Supplementary Note: Sequence variants of a 94-residue minibinder against a DUF2147 domain-containing protein

The target, a DUF2147 domain-containing protein from Cytophagales, poses a mixed chemical problem. Its binding site combines greasy loop residues with strands that carry several positive charges, while two acidic residues sit nearby in a loop. A binder has to cover the greasy part, answer the charges with the right sign, and satisfy exposed backbone polar groups. All structures and binding outcomes below come from computation; none has been measured, and whether any design really binds is unknown.

Target sequence: MKSFRVALPAFIVILSLLSFRTVDESDAVVGTWLNGTQKGQVEIYKKGGTYFGKLVWLKEPNDPNTGKPKTDIKNADASKRNRPLMNLNIMYNFKYDGANVWSDGKIYNPEDGKEYNCKMTLKDPNTLDVRGYMGISLIGKTQTWTRVK

Starting binder sequence: MSEEELQRLVKRIVRALEELLGMEVEIDYDEITGILVIELEDENGRIRTYRFEVPSEKALYATAVYDLRRILRYYAREFGVDVEEVEEFIEEEE

Modelled complex:
């Protein structure tokens, strides 16, 4: 008589491991994302309980007129205009609000030199809606970012 | 009216569209083009899209209130909802 008893202990162990492998949904946004224009990739990371983002890849990393790395030339603060765009922190202080939403953050757009209020919504593991707004989030602009890694 | 008051009024008008008229509302503004886009979806899944020019960034919330209020009144009449009830709803303090 062949026993099926051995399969039950292994099945219980597998279920127990799945129960202890709860995904911290607040960290689901962490990773590298291709932005909506496909001109840059942003690494989103956690620091001190909130979330930040930095430019880690640019489709065109050098100024075509000078051949030198692109700088933050549009910044309203003249003292910041020489800083490189590569590795610039452009997203700040997002808080996880539950339901795959990170809010109360800021995003800096080097193309216009402006900072916006920002909210992120993870639509699925590889699709992130990034909404920039001035004032309330009901009126804003959403880009869809896609996960690179 | 201050910008903060206009922002609160936008929230109340959107809530009226959602709670009194059963419409889902999405509002986008493109700062480069100056175009405000208001999209409404009714309970049957029918989508309506309205586009408005915003004269300046400072006029965004005043424009949004003006256009949203006209849309709210239009759909209140279309759905047979008392426009006075709708106006009272958006005038309520939170």
């Amino acid at each position: 008589m062949k026993s099926f008893r051995v399969a039950l202990p292994a099945f219980i162990v597998i279920l127990s491991l799945l129960s202890f492998r709860t995904v911290d949904e607040s960290d689901a946004v962490v990773g590298t994302w291709l932005n909506g224009t496909q001109k840059g990739q942003v690494e989103i990371y956690k620091k001190g309980g909130t979330y930040f983002g930095k430019l880690v890849w640019l489709k065109e990393p050098n100024d075509p007129n000078t051949g030198k790395p692109k700088t933050d030339i549009k910044n309203a603060d003249a003292s910041k205009r020489n800083r490189p765009l590569m590795n610039l922190n452009i997203m700040y202080n997002f808080k996880y609000d539950g339901a795959n939403v990170w809010s109360d953050g800021k995003i800096y757009n080097p193309e216009d030199g402006k900072e916006y209020n920002c909210k992120m919504t993870l639509k699925d593991p590889n699709t992130l809606d990034v909404r920039g707004y001035m004032g309330i989030s009901l009126i804003g602009k959403t880009q869809t970012w896609t996960r690179v890694k | 009216m201050s910008e903060e008051e206009l922002q609160r009024l936008v929230k109340r008008i959107v809530r009226a569209l959602e709670e009194l008229l059963g419409m889902e509302v999405e509002i986008d503004y493109d700062e480069i083009t100056g175009i405000l886009v208001i999209e409404l979806e009714d309970e049957n899944g029918r989508i309506r899209t309205y586009r408005f020019e915003v004269p300046s960034e400072k006029a965004l919330y005043a424009t949004a209130v003006y256009d949203l209020r006209r849309i709210l009144r239009y759909y209140a009449r279309e759905f047979g909802v008392d426009v006075e009830e709708v106006e009272e709803f958006i005038e309520e303090e939170e």

On the target, the greasy loop residues are M134, I136, L138 and I139, next to G135. The basic residues are K114, R131 and K141, and the acidic ones are E111 and D112. In the starting model, binder helix 1 lays Q7, V10, K11 and V14 against I136 and L138. Strand 1 follows the target through backbone hydrogen bonds from I27 and Y29, while D28 and D30 form salt bridges with R131 and K141. E31, in the loop after that strand, and E57, in helix 2, both pair with K114. L60 and Y61, also in helix 2, cover the greasy loop. This design is the first baseline, and each variant is compared with the baseline of its moment.

The first variant combines E to R at position 31 with Y to E at position 61. Model output for this pair: strongly impaired binding to the target. In the baseline, E31 bridges to K114 and hydrogen-bonds to Y116, while Y61 packs on G135, I136 and I139 and its side chain hydrogen-bonds to the backbone of M134 and I136. The model finds no trustworthy placement for the variant, so its new contacts are unknown. A likely factor is charge, since R31 would bring a positive group towards K114. The baseline stands.

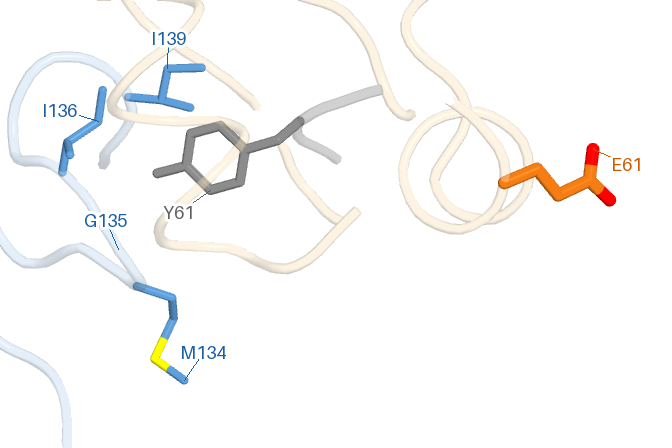
Close-up of Y61E, the variant laid onto the earlier design's pose, with target residues M134, G135, I136 and I139; the old side chain is gray, the new one orange and the target's residues blue. The close-ups each come from a single predicted structure, whose polar contacts are dashed; the text goes by what most predictions agree on, which may be fewer bonds.

The next variant carries Y to H at position 29, in strand 1, and A to P at position 64, in helix 2. The predicted effect on affinity is strongly detrimental. Y29 pairs backbone to backbone with G140, and A64 only grazes I139. No reliable pose emerges for the variant. Proline tends to disrupt a helix, which may matter more here than the small contact lost at A64, but the two replacements are not separated. Neither is kept.

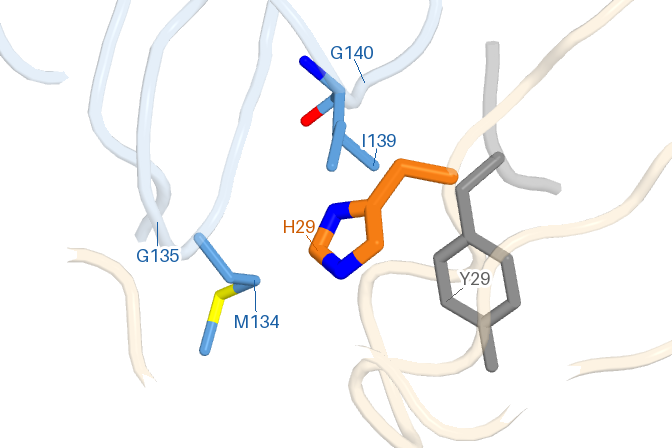
Close-up of Y29H, with target residues M134, I139, G135 and G140.

Two helix 1 residues change together in the following variant: Q to N at position 7 and K to E at position 11. In terms of predicted binding, the pair is a step backward from the baseline. Q7 packs on I136 and K11 on both I136 and L138; afterwards, N7 hydrogen-bonds through its side chain to the I136 backbone, and E11 touches only L138. The binder also shifts. D28 and Y29 gain hydrogen bonds to T142 and E31 packs on K141, but V10 leaves I136 and the salt bridges D30–K141 and E31–K114 disappear. The new polar contacts probably do not repay those losses. The baseline is unchanged.

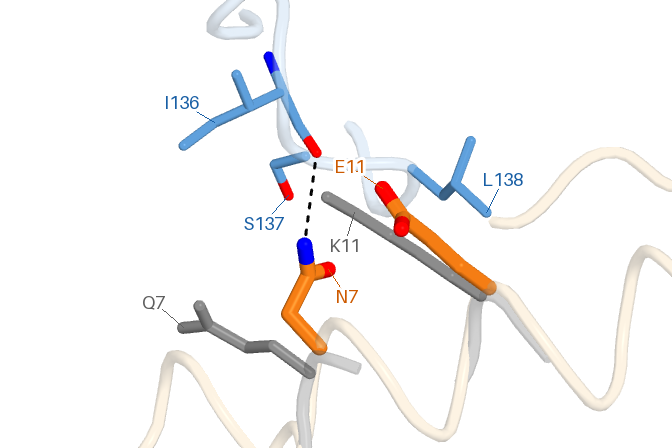
Close-up of Q7N and K11E, the old binder laid onto the new pose, with target residues I136, S137 and L138.

Next come D to K at position 28, in strand 1, and Y to E at position 61, in helix 2. Model output for the two together: strongly impaired binding to the target. D28 bridges to R131 in the baseline, and Y61 supplies the packing and hydrogen bonds described above. The variant has no dependable pose. K28 would set like charge against R131, a plausible contributor, though the replacement at 61 may weigh as much. Both are dropped.

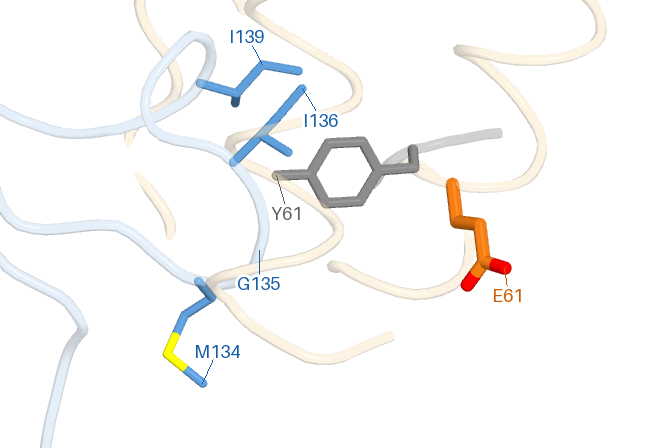
Close-up of Y61E, the variant laid onto the earlier design's pose, with target residues M134, G135, I136 and I139.

Another variant pairs Y to L at position 29 with L to V at position 36, on the neighbouring strand 2. The predicted effect on affinity is detrimental. L29 keeps the backbone pairing with G140, and L36 gives up only a marginal contact with I139. The larger changes lie elsewhere: V10 no longer packs on I136, and the salt bridges from D30 to K141 and from E31 to K114 are gone. Those lost charge pairs may account for the result, but the contacts do not show why these replacements cause them to go. The baseline holds.

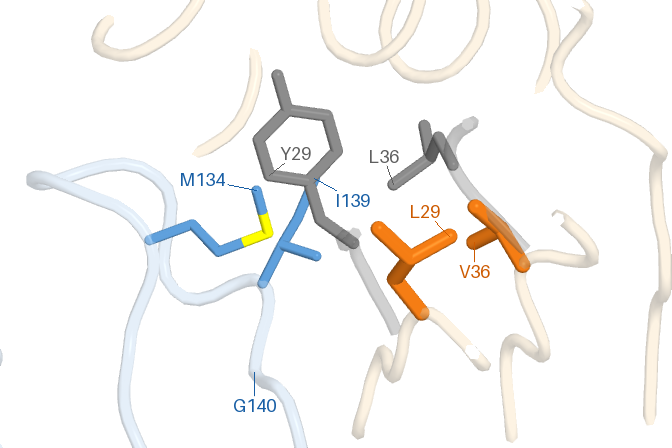
Close-up of Y29L and L36V, with target residues M134, I139 and G140.

In the variant that follows, D to Y at position 28 accompanies Y to F at position 61. In terms of predicted binding, this is a large step backward from the baseline. Y28 has no negative charge to offer R131, and F61 keeps the aromatic ring but lacks the hydroxyl that hydrogen-bonds to the loop backbone. Either loss could contribute. The model gives no confident arrangement, so the pair cannot be untangled, and neither replacement is carried forward.

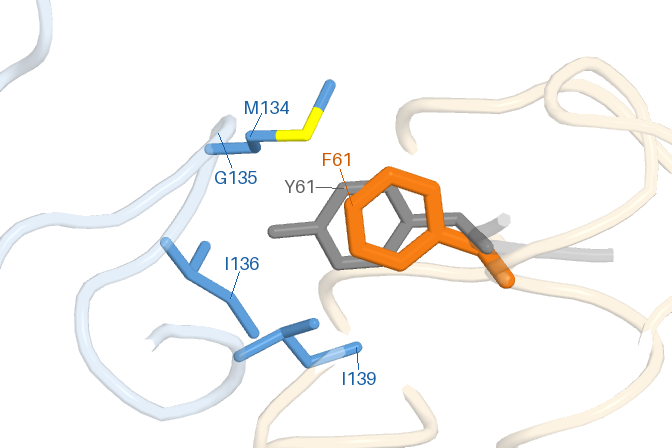
Close-up of Y61F, with target residues M134, G135, I136 and I139.

The loop after strand 1 is altered next, by E to P at position 31 and I to M at position 32. Model output for the pair: improved binding to the target. E31 pairs with K114 and Y116 but also lies near D112, which has the same charge. P31 gives up the salt bridge and packs on Y116, while M32, replacing a residue with no steady contact, packs on D112. D30 adds packing on K141 and Y61 on M134, and V10 loses I136. Relief of the repulsion with D112 is one possible reason. P31 and M32 both enter the baseline.

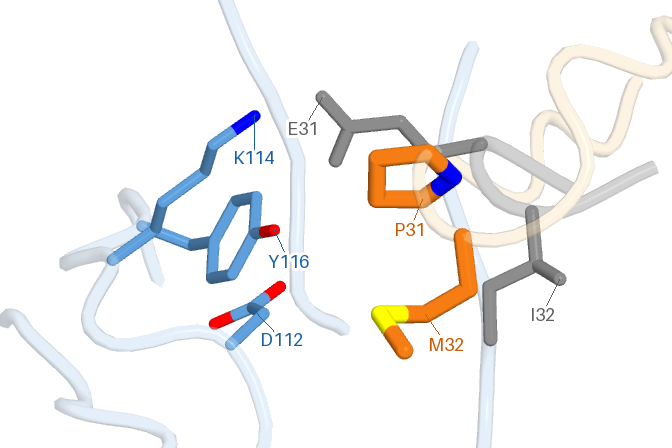
Close-up of E31P and I32M, with target residues D112, K114 and Y116.

On this new baseline, D to W at position 30, in strand 1, is combined with L to M at position 36, in strand 2. The predicted effect on affinity is detrimental. D30 both packs on K141 and bridges to it; W30 still packs there but has no charge with which to pair. M36 loses the faint contact that L36 makes with I139. The missing salt bridge is the likelier cause, though the variant does not isolate it. D30 and L36 remain.

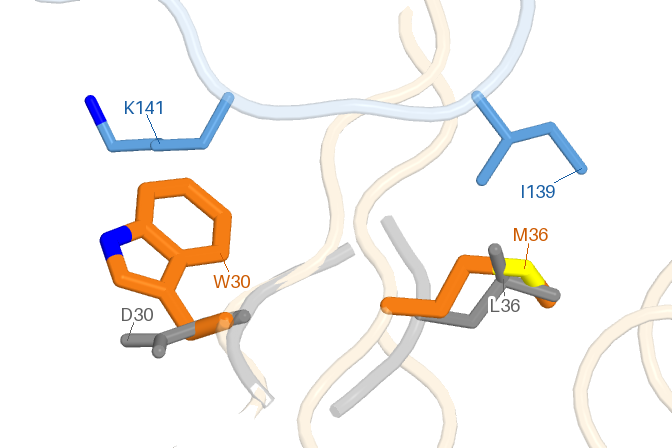
Close-up of D30W and L36M, with target residues I139 and K141.

A further variant sets P back to E at position 31 and changes Y to F at position 61. In terms of predicted binding, it is a large step backward from the baseline. E31 regains its salt bridge with K114 and still packs on Y116. F61 keeps all the packing of Y61, on M134, G135, I136 and I139, but loses the hydrogen bonds to the backbone of M134 and I136. Those lost bonds are a reasonable suspect, as the other contacts are kept or gained. P31 and Y61 stay in the baseline.

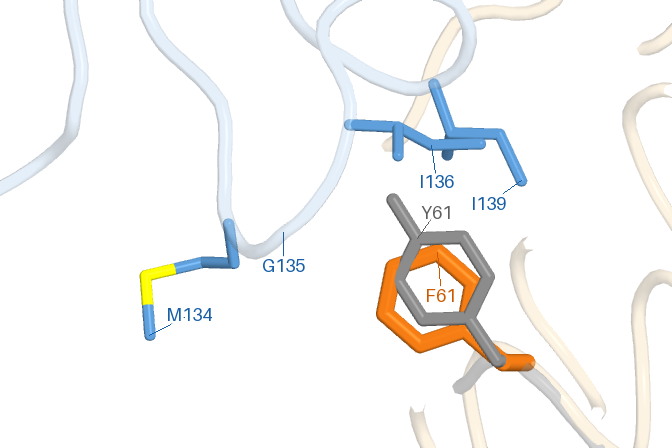
Close-up of Y61F, with target residues M134, G135, I136 and I139.

Y to F at position 29, in strand 1, is now joined by E to Q at position 57, in helix 2. Model output for the pair: essentially unaltered binding to the target. F29 retains the packing on M134 and the backbone pairing with G140. Q57 also keeps its packing on M134 but, being neutral, loses the salt bridge with K114. The hydroxyl of Y29 makes no listed contact, so its removal may well cost little. With no gain to keep, the baseline remains as it is.

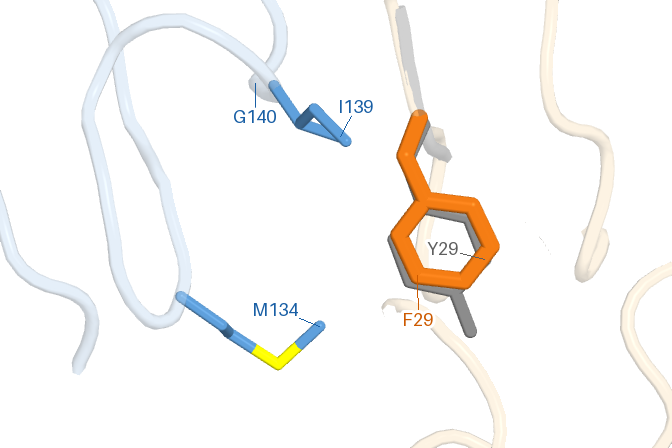
Close-up of Y29F, with target residues M134, I139 and G140.

The next variant changes D to N at position 30 and P to V at position 31. The predicted effect on affinity is strongly detrimental. N30 loses both the packing and the salt bridge with K141, and only brushes T142 and T144. V31 leaves Y116 for Q143 and pairs through its backbone with T142. The whole binder moves: E26 gains salt bridges with K119 and R131 and K11 packs on L138, while Q7 leaves G135 and I136 and V10 leaves I139. Loss of the negative charge at 30 may help to unseat the pose. D30 and P31 are retained.

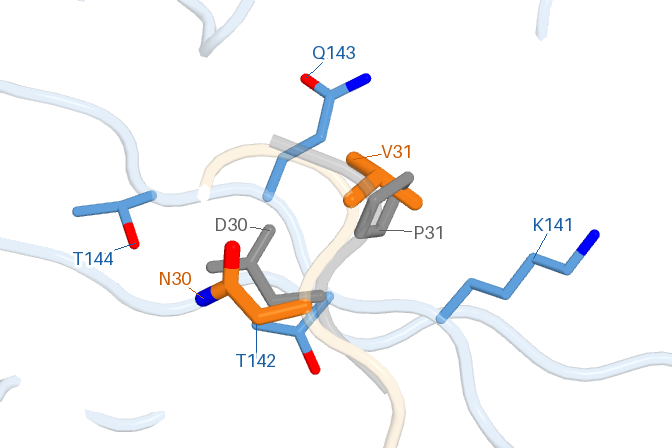
Close-up of P31V and D30N, the old binder laid onto the new pose, with target residues K141, T142, Q143 and T144.

Two acidic residues then change length while keeping their charge: D to E at position 28 and E to D at position 57. In terms of predicted binding, the pair is an improvement over the baseline. E28 holds the salt bridge with R131 and adds a side-chain hydrogen bond to the backbone of T142. D57 preserves both the salt bridge with K114 and the packing on M134. The added bond at 28 is the only listed gain and a sensible explanation, though not a proven one. E28 and D57 join the baseline.

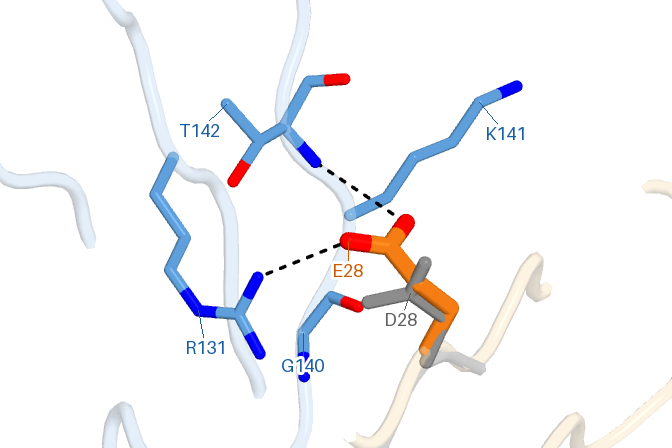
Close-up of D28E, with target residues R131, G140, K141 and T142.

Two loop positions away from the target follow, N to G at position 44 and D to S at position 82. Model output for the pair: essentially unaltered binding to the target. Neither residue has a steady target contact before or after, which fits the result. The baseline keeps N44 and D82.

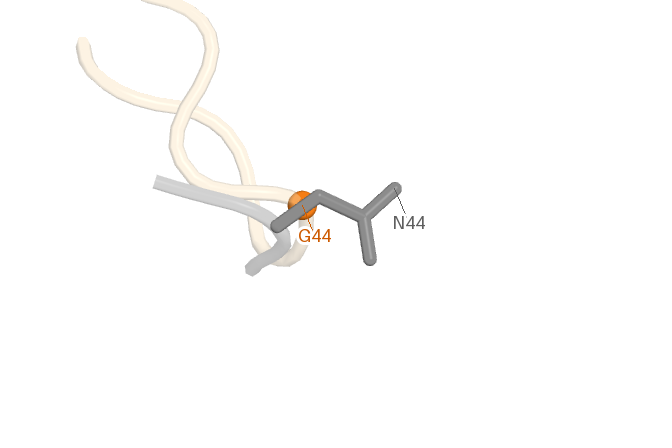
Close-up of N44G, with no target residue close enough to be drawn.

I to T at position 27, in strand 1, is tested with D to A at position 57, in helix 2. The predicted effect on affinity is strongly detrimental. I27 packs on I139 and bonds through its backbone to R131; D57 bridges to K114 and packs on M134. The variant yields no confident pose. T27 is smaller and more polar, so poorer cover for I139 is a fair inference, but A57 also removes a charge. Both replacements are discarded.

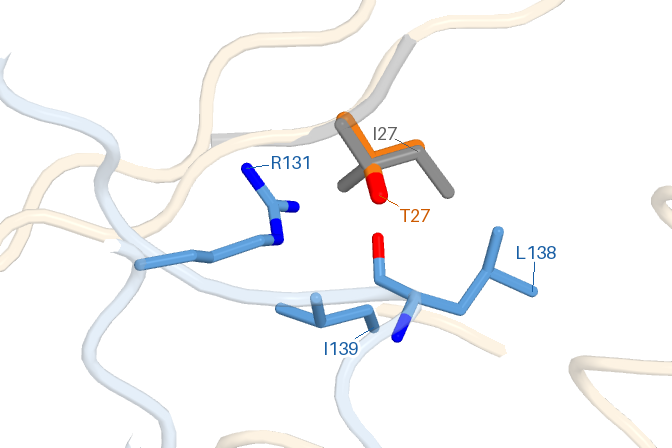
Close-up of I27T, the variant laid onto the earlier design's pose, with target residues R131, L138 and I139.

The last variant returns to helix 1, with Q to W at position 7 and V to I at position 14. In terms of predicted binding, it is a large step backward from the baseline. Q7 packs on G135 and I136, and V14 on L138. No reliable pose is found for the variant. The bulk of W7 may be hard to fit against the loop; V to I is a milder change, but its share is unknown. The baseline is left unchanged.

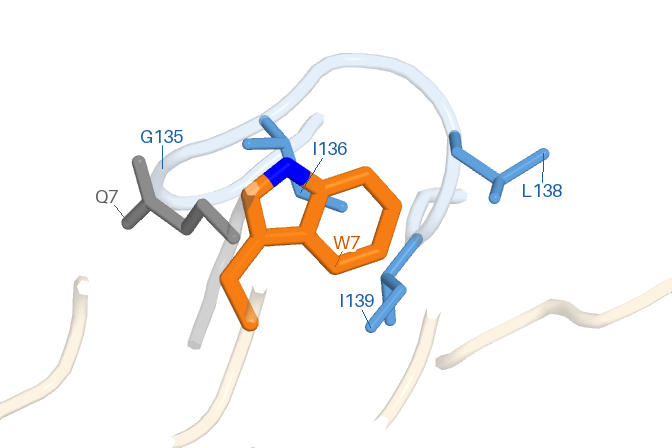
Close-up of Q7W, with target residues G135, I136, L138 and I139.

The best design overall is therefore the starting binder with E28, P31, M32 and D57. Its interface is modelled with confidence, and its predicted binding is far better than that of the start.

Final binder sequence: MSEEELQRLVKRIVRALEELLGMEVEIEYDPMTGILVIELEDENGRIRTYRFEVPSDKALYATAVYDLRRILRYYAREFGVDVEEVEEFIEEEE

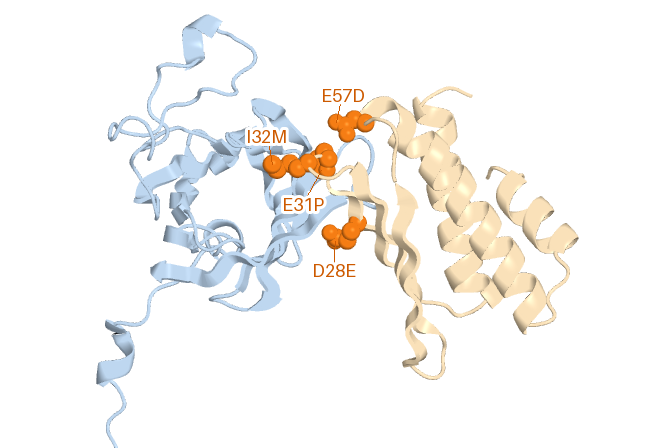
The whole final complex, with the target in pale blue, the binder in pale orange and the side chains that differ from the start as orange spheres.

Taken together, the predictions favor a binder that matches the target's basic strands with acids and its loop with greasy and aromatic cover. Positions 28 and 30 call for negative charge, facing R131 and K141. E at 28 appears in an improved variant, whereas K or Y there, and W or N at 30, appear only in weaker ones. Position 61 favors Y, which offers both a ring and a hydroxyl to the loop around I136; every variant with E or F there fares far worse, always alongside a second replacement. I27, L60, V10 and V14 supply greasy cover for I139 and L138, and the single test at 27, a more polar T, does badly in company with A57.

Other positions are less clear-cut. At 57, an acid can reach K114, yet neutral Q is tolerated together with F29, so that salt bridge may not be essential. At 29, F appears acceptable, while H and L occur only in weaker pairs. P31 with M32 is favored as a pair, and their separate shares are unknown. At position 7, both the shorter N and the bulky W appear in weaker variants, so Q remains the safer choice. What the predictions advise against is positive charge facing K114 or R131, loss of the acid at 30, and loss of the Y61 hydroxyl. Positions without target contact, such as 44 and 82, offer little to gain.